Antibody variants against a Streptomyces PqqD family protein

The target is a PqqD family protein from Streptomyces, possibly one domain of it. Its binding site is a mostly helical surface bordered by loops, and the binder is an antibody Fv with chains VH and VL. Nothing here is measured: the structures and all effects on binding are a model's predictions.

Target sequence: MVLHSIRRTARRTGGERPPQKAVVEGLRAEPDLMAKVLPDGRLDLFSPRTGIRHRCGPLGTSMWIALQQNDWDPGRAAAELAPLWGGDEEGIRAELNGWVGEFLAAGLLTIRPH

Starting design: VH: QVQLQESGPGLVKPSETLSLTCTVSGFAVGVFHNHWVRQAPGKGLEWLGVIPPNLKTNYNTPFTSRLTISVDTSKNQFSLKLSSVTAADTAVYYCARPDRLNLGHWGQGTLVTVSS VL: EIVLTQSPDFQSVTPKEKVTITCRASQSVKKYFHWYQQKPDQSPKLLIKHATTLESGIPSRFSGSGSGTDFTLTINSLEAEDAATYYCQQSQNGKPTFGQGTKLEIK

Co-folded model of the target and the binder:
């Protein structure tokens, strides 16, 4: 159950960040996604449905956990992380939105149609 | 289960550097925010600083020139160095990690005495 | 710097009575506000997070209320084991601060 990391080359860093404090709503994880946190803090993700494999470092792991624990709501995740990150909710939301963009581009998250 | 344990010298001479290590288990040190807090004898709690997963440390203002917090993911440890210590730095030093929201997991604390 | 001022500094209380400890922040911390219990020679223990949410394993006699600048910790029926020092803490602005502490003693 070892997953391949996201590309460390050629890939845009957090590249689909919203330009401002935009809220991303309707997020969900791919169904039946298999997740394993490695001893060094990396996260292995595998979708048996799509065959997508993705690995991220400890920061991505931290952001994934925050999203999962907050029902894939980035606003709630950012608000929960604010005390942990020194209360800079605005900056944390921007960082988190960058990771949401990365997970969306990797096919690990989708946006609910509406 | 989540555990944190402080280690380091219990006695440090004035003007030297206080150096402590927190060894963690039950979680990967690089995934969570890792804090140092101290308590002088008979006094209240004083937050010193934090090293978050993005490694952008934040320190309590009086300590910004003297304090370094670092992480070693290969050893599952994070560390404190406080330079130019005086008797005022005598305290119990705690490492701590948030549960979901704030400092839900604490080490046992280690007393560091600054004395000639 | 956000200053937290607790009241009272010290209180001697009879078992089974209701105890109220207050904490006032020098500016709004919204609900980024937490309560800790510390017994002698022990590490602090998280009681209440985000002003009102009881930490897992903490007895239901403890409750928290407030938002913004004024916060309250309530112990509805004090037990002998609740003798400890209580601290409030804020995490609104990235530099957590603690209140000065409230020491509760029995009798």
């Amino acid at each position: 159950m070892v997953l391949h990391s996201i590309r460390r080359t050629a890939r845009r860093t957090g590249g689909e960040r919203p330009p401002q404090k935009a809220v991303v709503e309707g997020l969900r994880a791919e169904p039946d996604l298999m997740a394993k946190v490695l001893p060094d803090g990396r996260l292995d993700l595998f979708s048996p449905r799509t065959g997508i494999r993705h690995r991220c470092g400890p920061l991505g792991t931290s952001m994934w956990i925050a999203l999962q624990q907050n029902d894939w709501d980035p606003g709630r995740a950012a608000a929960e992380l604010a005390p942990l990150w020194g209360g800079d909710e605005e900056g944390i939301r921007a960082e988190l939105n960058g990771w949401v963009g990365e997970f969306l581009a990797a096919g690990l998250l989708t946006i609910r149609p509406h | 289960q989540v555990q944190l344990q402080e280690s380091g010298p219990g006695l440090v001479k004035p003007s030297e550097t206080l150096s402590l290590t927190c060894t963690v288990s039950g979680f990967a040190v690089g995934v969570f925010h890792n804090h140092w807090v101290r308590q002088a004898p008979g006094k209240g709690l004083e937050w010193l600083g934090v090293i978050p997963p993005n490694l952008k440390t934040n320190y309590n203002t009086p300590f910004t020139s003297r304090l370094t917090i670092s992480v070693d993911t290969s050893k599952n440890q994070f560390s404190l160095k406080l330079s130019s210590v005086t008797a005022a730095d005598t305290a119990v030093y705690y490492c701590a990690r948030p549960d979901r929201l704030n400092l839900g997991h604490w080490g046992q604390g280690t007393l560091v005495t600054v004395s000639s | 710097e956000i200053v937290l001022t607790q009241s009272p500094d010290f209180q001697s209380v009879t078992p089974k009575e209701k105890v109220t400890i207050t904490c006032r922040a020098s500016q709004s911390v919204k609900k980024y506000f937490h309560w800790y219990q510390q017994k002698p020679d022990q590490s602090p223990k998280l009681l209440i997070k985000h002003a009102t949410t009881l930490e897992s394993g903490i007895p239901s006699r403890f409750s928290g209320s407030g938002s913004g600048t004024d916060f309250t910790l309530t112990i509805n029926s004090l037990e002998a084991e609740d003798a400890a020092t209580y601290y409030c803490q804020q995490s609104q602005n990235g530099k957590p601060t603690f209140g000065q502490g409230t020491k509760l003693e029995i009798k």

Residues are numbered sequentially along each chain, not by an antibody scheme. At the start, VH V31 rests on target G41, P58, T61 and S62, while VH H33, P53 and N54 gather around target W85. VH R100 forms a salt bridge with target E80, and VL Y32 lies against target P83.

1. True or false: with VH L101T/VL P96W, the binder is no longer predicted to bind as well as the starting design. Result: False; it is predicted to bind better, and both mutations carry forward. In CDR-H3, VH L101 touches target E80, whereas the smaller threonine touches target L84. In CDR-L3, VL P96 has no steady contact, but tryptophan also reaches target L84. Covering that leucine may outweigh the loss of a hydrogen bond from VL Y32 to the backbone of target A79, though neither mutation can be credited alone.

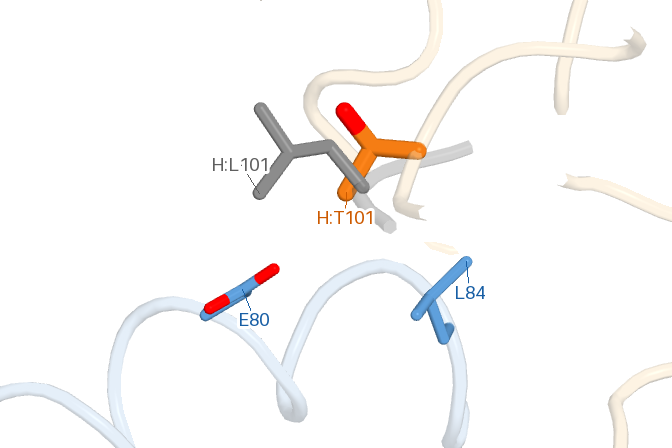
VH L101T is shown with the old side chain in gray, the new one in orange, and target E80 and L84 in blue. Here and below, any dashes link polar atoms that lie close in one sampled model; some don't hold up in repeat predictions, and the text doesn't count them.

2. Could VH A28S give the binder a tighter hold on the target? Result: No, the predicted hold stays similar, and alanine is kept. VH A28, in CDR-H1, only grazes target L38 through G41. Serine's hydroxyl adds a hydrogen bond to the backbone of target D40. Elsewhere, VH K56 gains a salt bridge with target E95, and VH R100 gains contacts with target Q69 and E80. The new polar bonds may merely repay the cost of displacing water.

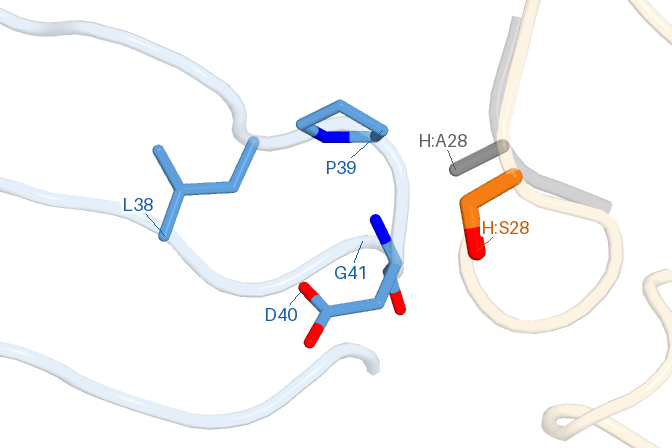
VH A28S is shown beside target L38, P39, D40 and G41.

3. Would VH P53L/VL S91W help or hurt the interaction with the target? Result: Hurt, and badly, according to the prediction; the pair is dropped. VH P53, in CDR-H2, sits against target S62 and W85, while VL S91, in CDR-L3, just brushes target P83. The variant cannot be placed reliably on the target. Both replacements are bulkier, so crowding is plausible, but their effects cannot be separated.

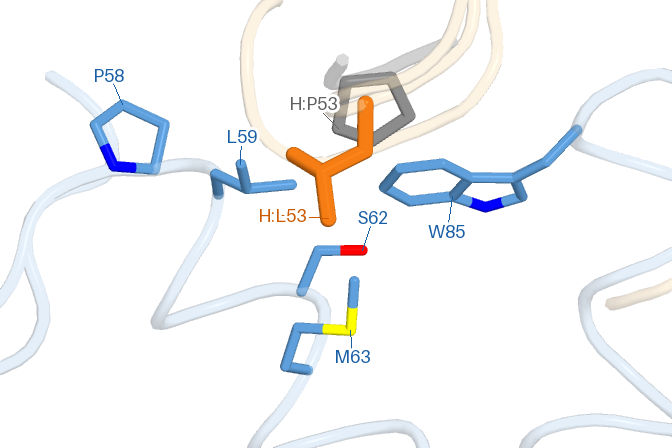
VH P53L is laid onto the earlier design's pose, with target P58, L59, S62, M63 and W85.

4. Does the VH P53Y/N54V variant represent an improvement in binding? Result: No, a large predicted regression, so neither mutation is kept. Both original CDR-H2 residues touch target W85, and the proline also meets target S62. With tyrosine and valine, no dependable binding arrangement emerges. Proline and asparagine often support tight turns, so replacing them may distort the loop.

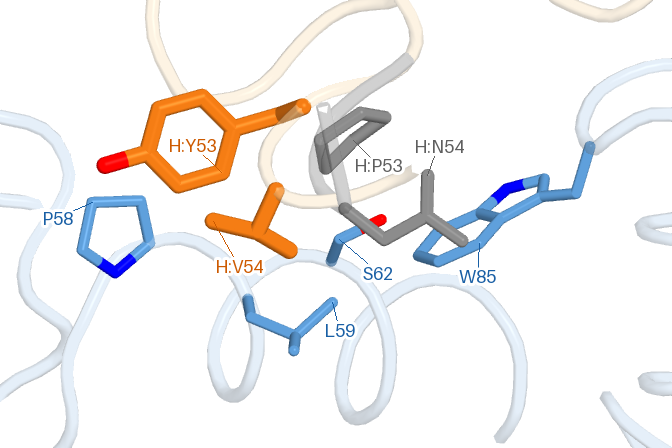
VH P53Y/N54V is laid onto the earlier design's pose, with target P58, L59, S62 and W85.

5. True or false: with VH H33D, the binder no longer binds as well as the best design so far. Result: True, it is predicted to bind less well, and histidine stays. VH H33, in CDR-H1, lies against target L84 and W85 and hydrogen-bonds to the latter. With aspartate the binder sits differently, forming a salt bridge to target R93 but approaching the like charge of target E90. A negative charge probably suits the original hydrophobic patch poorly.

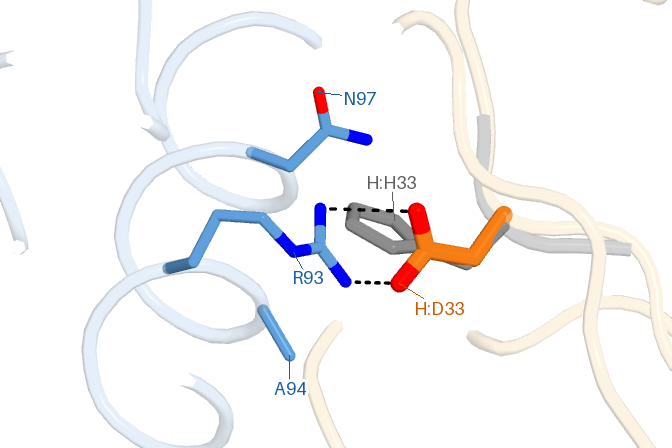
VH H33D is shown with the old binder laid onto the new pose, near target R93, A94 and N97.

6. Could VH H33F/T101L give the binder a tighter hold? Result: Yes, a tighter predicted hold, and this becomes the best design so far. Phenylalanine gives up histidine's hydrogen bond to target W85, but touches target L81 as well as L84 and W85. Restoring leucine at VH 101 extends its reach from target L84 to E80 and P83 too, and VH R100 gains a hydrogen bond to the backbone of target Q69. Broader nonpolar contact is a likely explanation, though each mutation's share is unknown.

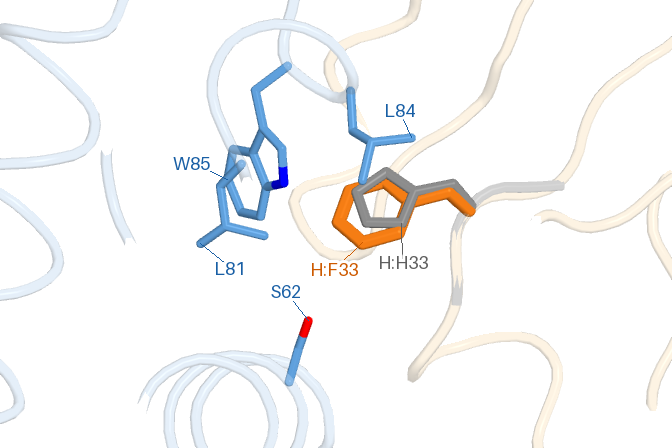
VH H33F is shown with target S62, L81, L84 and W85.

7. Would VL S91R help or hurt the interaction? Result: Hurt, with a steep fall in predicted binding, so serine remains. VL S91 makes only glancing contact with target P83, and the arginine variant has no trustworthy placement. Together with the tryptophan in round 3, this suggests little room for a large side chain here.

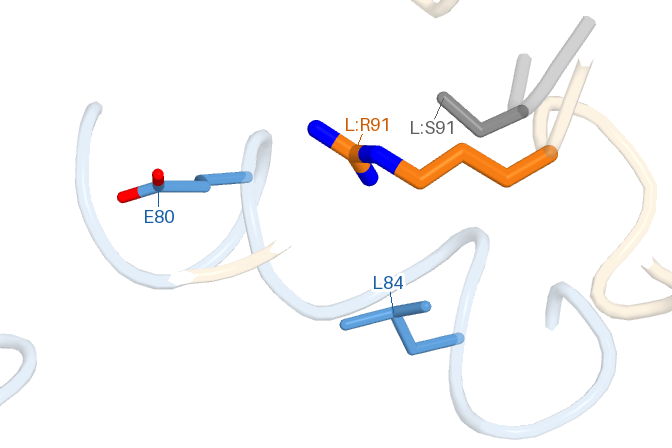
VL S91R is shown with target E80 and L84.

8. Does the VH F32Y variant represent an improvement in binding? Result: Yes, a predicted improvement, and it carries forward. This CDR-H1 residue only skims target I65, whether it is phenylalanine or tyrosine. The mutation keeps the aromatic ring and adds a hydroxyl, but the contacts do not explain the gain.

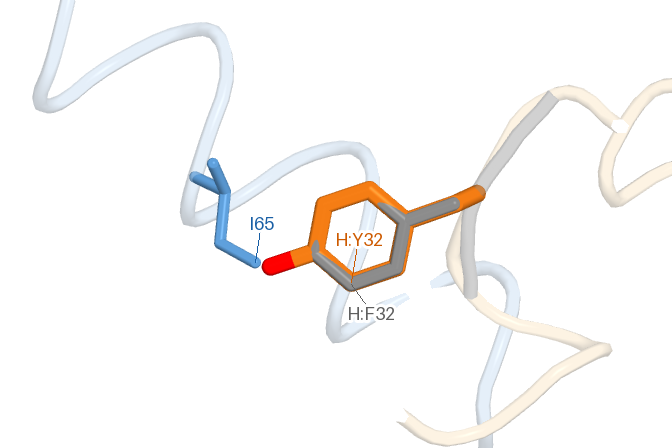
VH F32Y is shown beside target I65.

9. True or false: with VH P53Y, the binder no longer binds as well as the best design so far. Result: True, it is expected to bind far less well, and proline is retained. Proline fits against target S62 and W85, whereas tyrosine leaves the binder's position uncertain. This round isolates one mutation from round 4 and shows that it is damaging alone. The position probably needs proline's compact shape, its rigid backbone, or both.

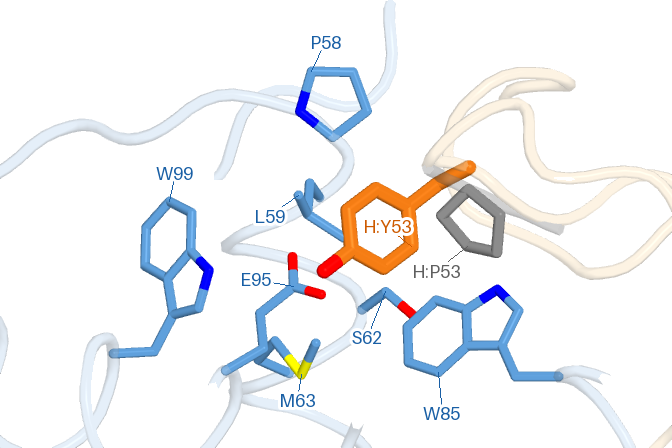
VH P53Y is laid onto the earlier design's pose, among target residues including L59, S62, W85 and W99.

10. Could VH P52I tighten the hold on the target? Result: No, the modelled hold is much looser, and the mutation is set aside. VH P52, in CDR-H2, leans on target W85, while the isoleucine variant yields no reliable complex. Proline rings stack well on aromatic side chains, and a branched replacement may disturb both that fit and the loop's shape.

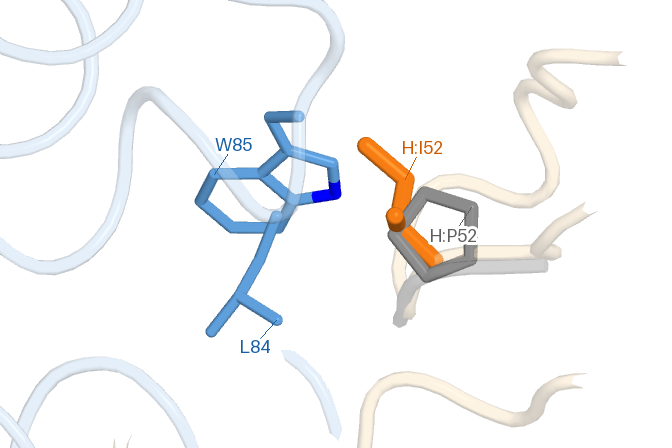
VH P52I is laid onto the earlier design's pose, with target L84 and W85.

11. Would VH R100K help or hurt the interaction? Result: Hurt, by a large predicted margin, so arginine stays. VH R100, in CDR-H3, lies along target Q69 and forms a salt bridge with target E80. Lysine keeps the first contact but loses the bridge. Positive charge alone seems insufficient; arginine's longer reach and broad guanidinium group probably let it engage both residues.

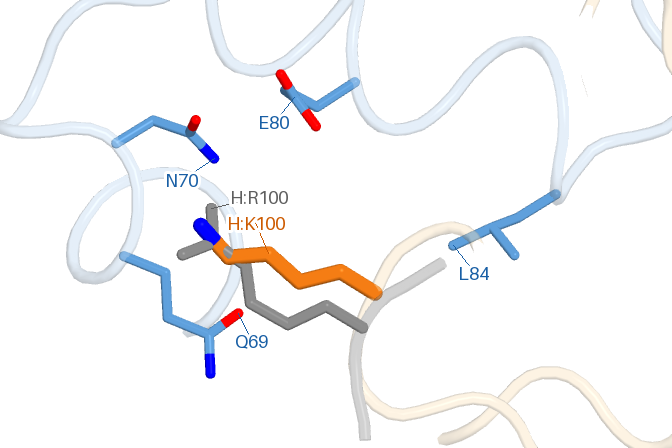
VH R100K is shown with target Q69, N70, E80 and L84.

12. Does the VH A28I variant represent an improvement in binding? Result: No, a large computed regression, and it is discarded. Alanine lightly touches target L38 through G41, but with isoleucine the binder has no well-defined placement. Since serine is tolerated in round 2, the likely problem is branched bulk beside this stretch of the target.

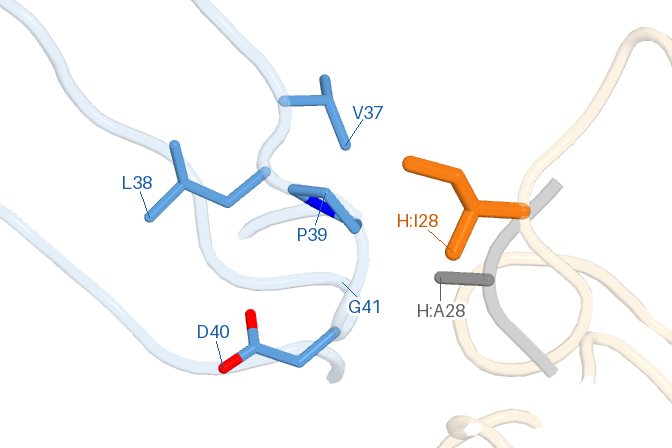
VH A28I is shown beside target V37, L38, P39, D40 and G41.

13. True or false: with VH N102G, the binder no longer binds as well as the best design so far. Result: False; it is predicted to bind better now, and glycine is kept. Neither residue at this CDR-H3 position steadily touches the target. The gains lie elsewhere: VH P98 meets target L84, and VL Y32 and W96 settle against target P83. Glycine's small size and flexibility may let the surrounding loops sit closer.

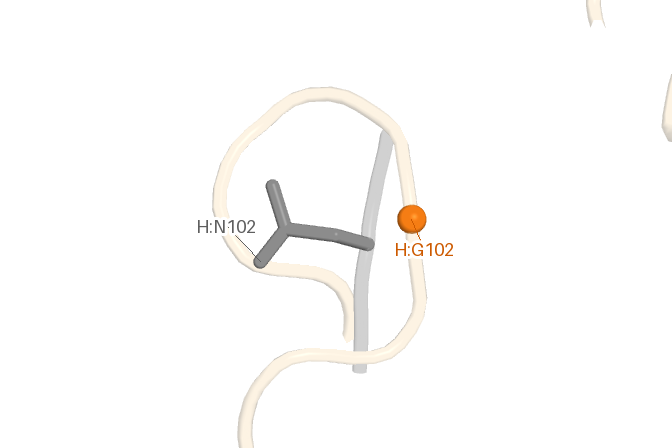
VH N102G is shown with no target residue close enough to be drawn.

14. Could VH F33Y/N54D give the binder a tighter hold? Result: No, a far looser predicted hold, and both are dropped. Tyrosine keeps phenylalanine's contacts with target L81, L84 and W85 and adds hydrogen bonds to target S62 and W85. Aspartate, like asparagine, touches target L59 and W85. However, packing is lost between VH P52 and target W85, and between VL W96 and target P83. Burying a hydroxyl or a charge here may cost more than the new bonds return, and either mutation could be responsible.

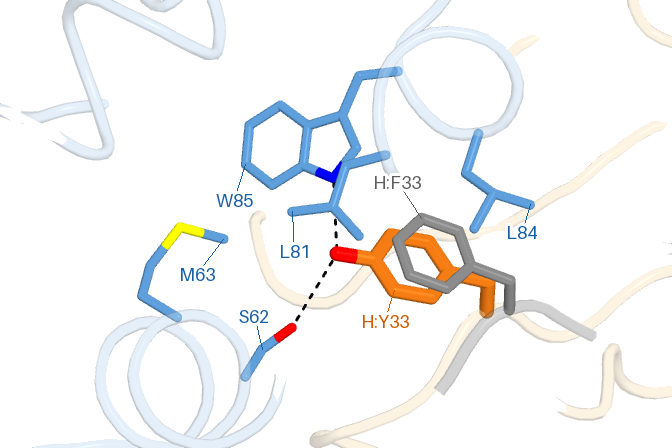
VH F33Y is shown with target S62, M63, L81, L84 and W85.

15. Would VH V31A/R100F help or hurt the interaction? Result: Hurt, severely in the prediction, so neither carries forward. VH V31, in CDR-H1, nestles among target G41, P58, T61 and S62, while VH R100 bonds to target E80 and the backbone of target Q69. The variant cannot be positioned with confidence. Alanine offers less surface and phenylalanine cannot form a salt bridge, so either could weaken an anchor.

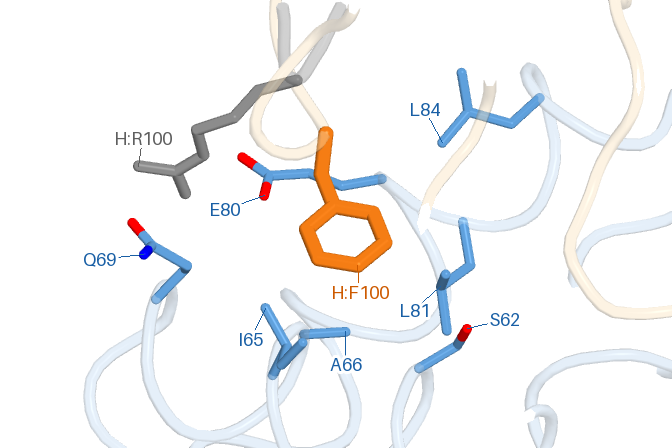
VH R100F is shown among target residues including I65, Q69, E80 and L84.

16. Does the VH Y32V variant represent an improvement in binding? Result: No, a large predicted regression, and tyrosine remains. Valine loses even the faint contact with target I65. Packing also disappears between VH V31 and target S62, VH P52 and target W85, and VL W96 and target P83. An aromatic ring here may brace the loops that do the binding.

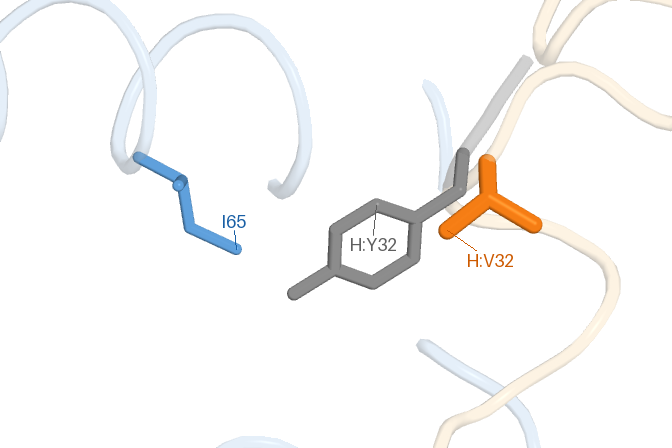
VH Y32V is shown beside target I65.

The best design overall comes from round 13 and is predicted to bind far better than the start. It carries VH F32Y/H33F/N102G and VL P96W, with VH 101 back at leucine, and its interface is modelled with confidence.

Final design: VH: QVQLQESGPGLVKPSETLSLTCTVSGFAVGVYFNHWVRQAPGKGLEWLGVIPPNLKTNYNTPFTSRLTISVDTSKNQFSLKLSSVTAADTAVYYCARPDRLGLGHWGQGTLVTVSS VL: EIVLTQSPDFQSVTPKEKVTITCRASQSVKKYFHWYQQKPDQSPKLLIKHATTLESGIPSRFSGSGSGTDFTLTINSLEAEDAATYYCQQSQNGKWTFGQGTKLEIK

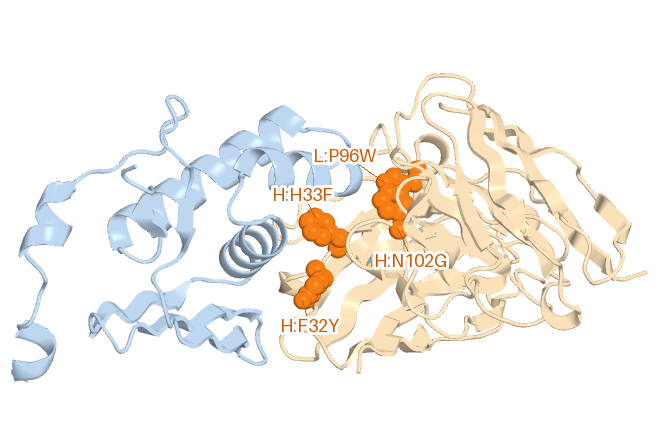
The whole final complex shows the target in pale blue, the binder in pale orange, and side chains that differ from the start as orange spheres.

What does this target want from a binder? The predictions favor aromatic and proline rings around target L81, P83, L84 and W85, supplied by VH F33, P52 and P98 and VL Y32 and W96. Alongside them, VH V31, P53 and N54 cover the helix around target L59 and S62, and arginine at VH 100 links target Q69 and E80. In supporting positions, the predictions favor tyrosine at VH 32, glycine at VH 102, and small residues at VH 28 and VL 91. They disfavor replacing either CDR-H2 proline, putting a negative charge at VH 33, or exchanging VH R100 even for lysine. Extra hydrogen bonds do not by themselves ensure better predicted binding.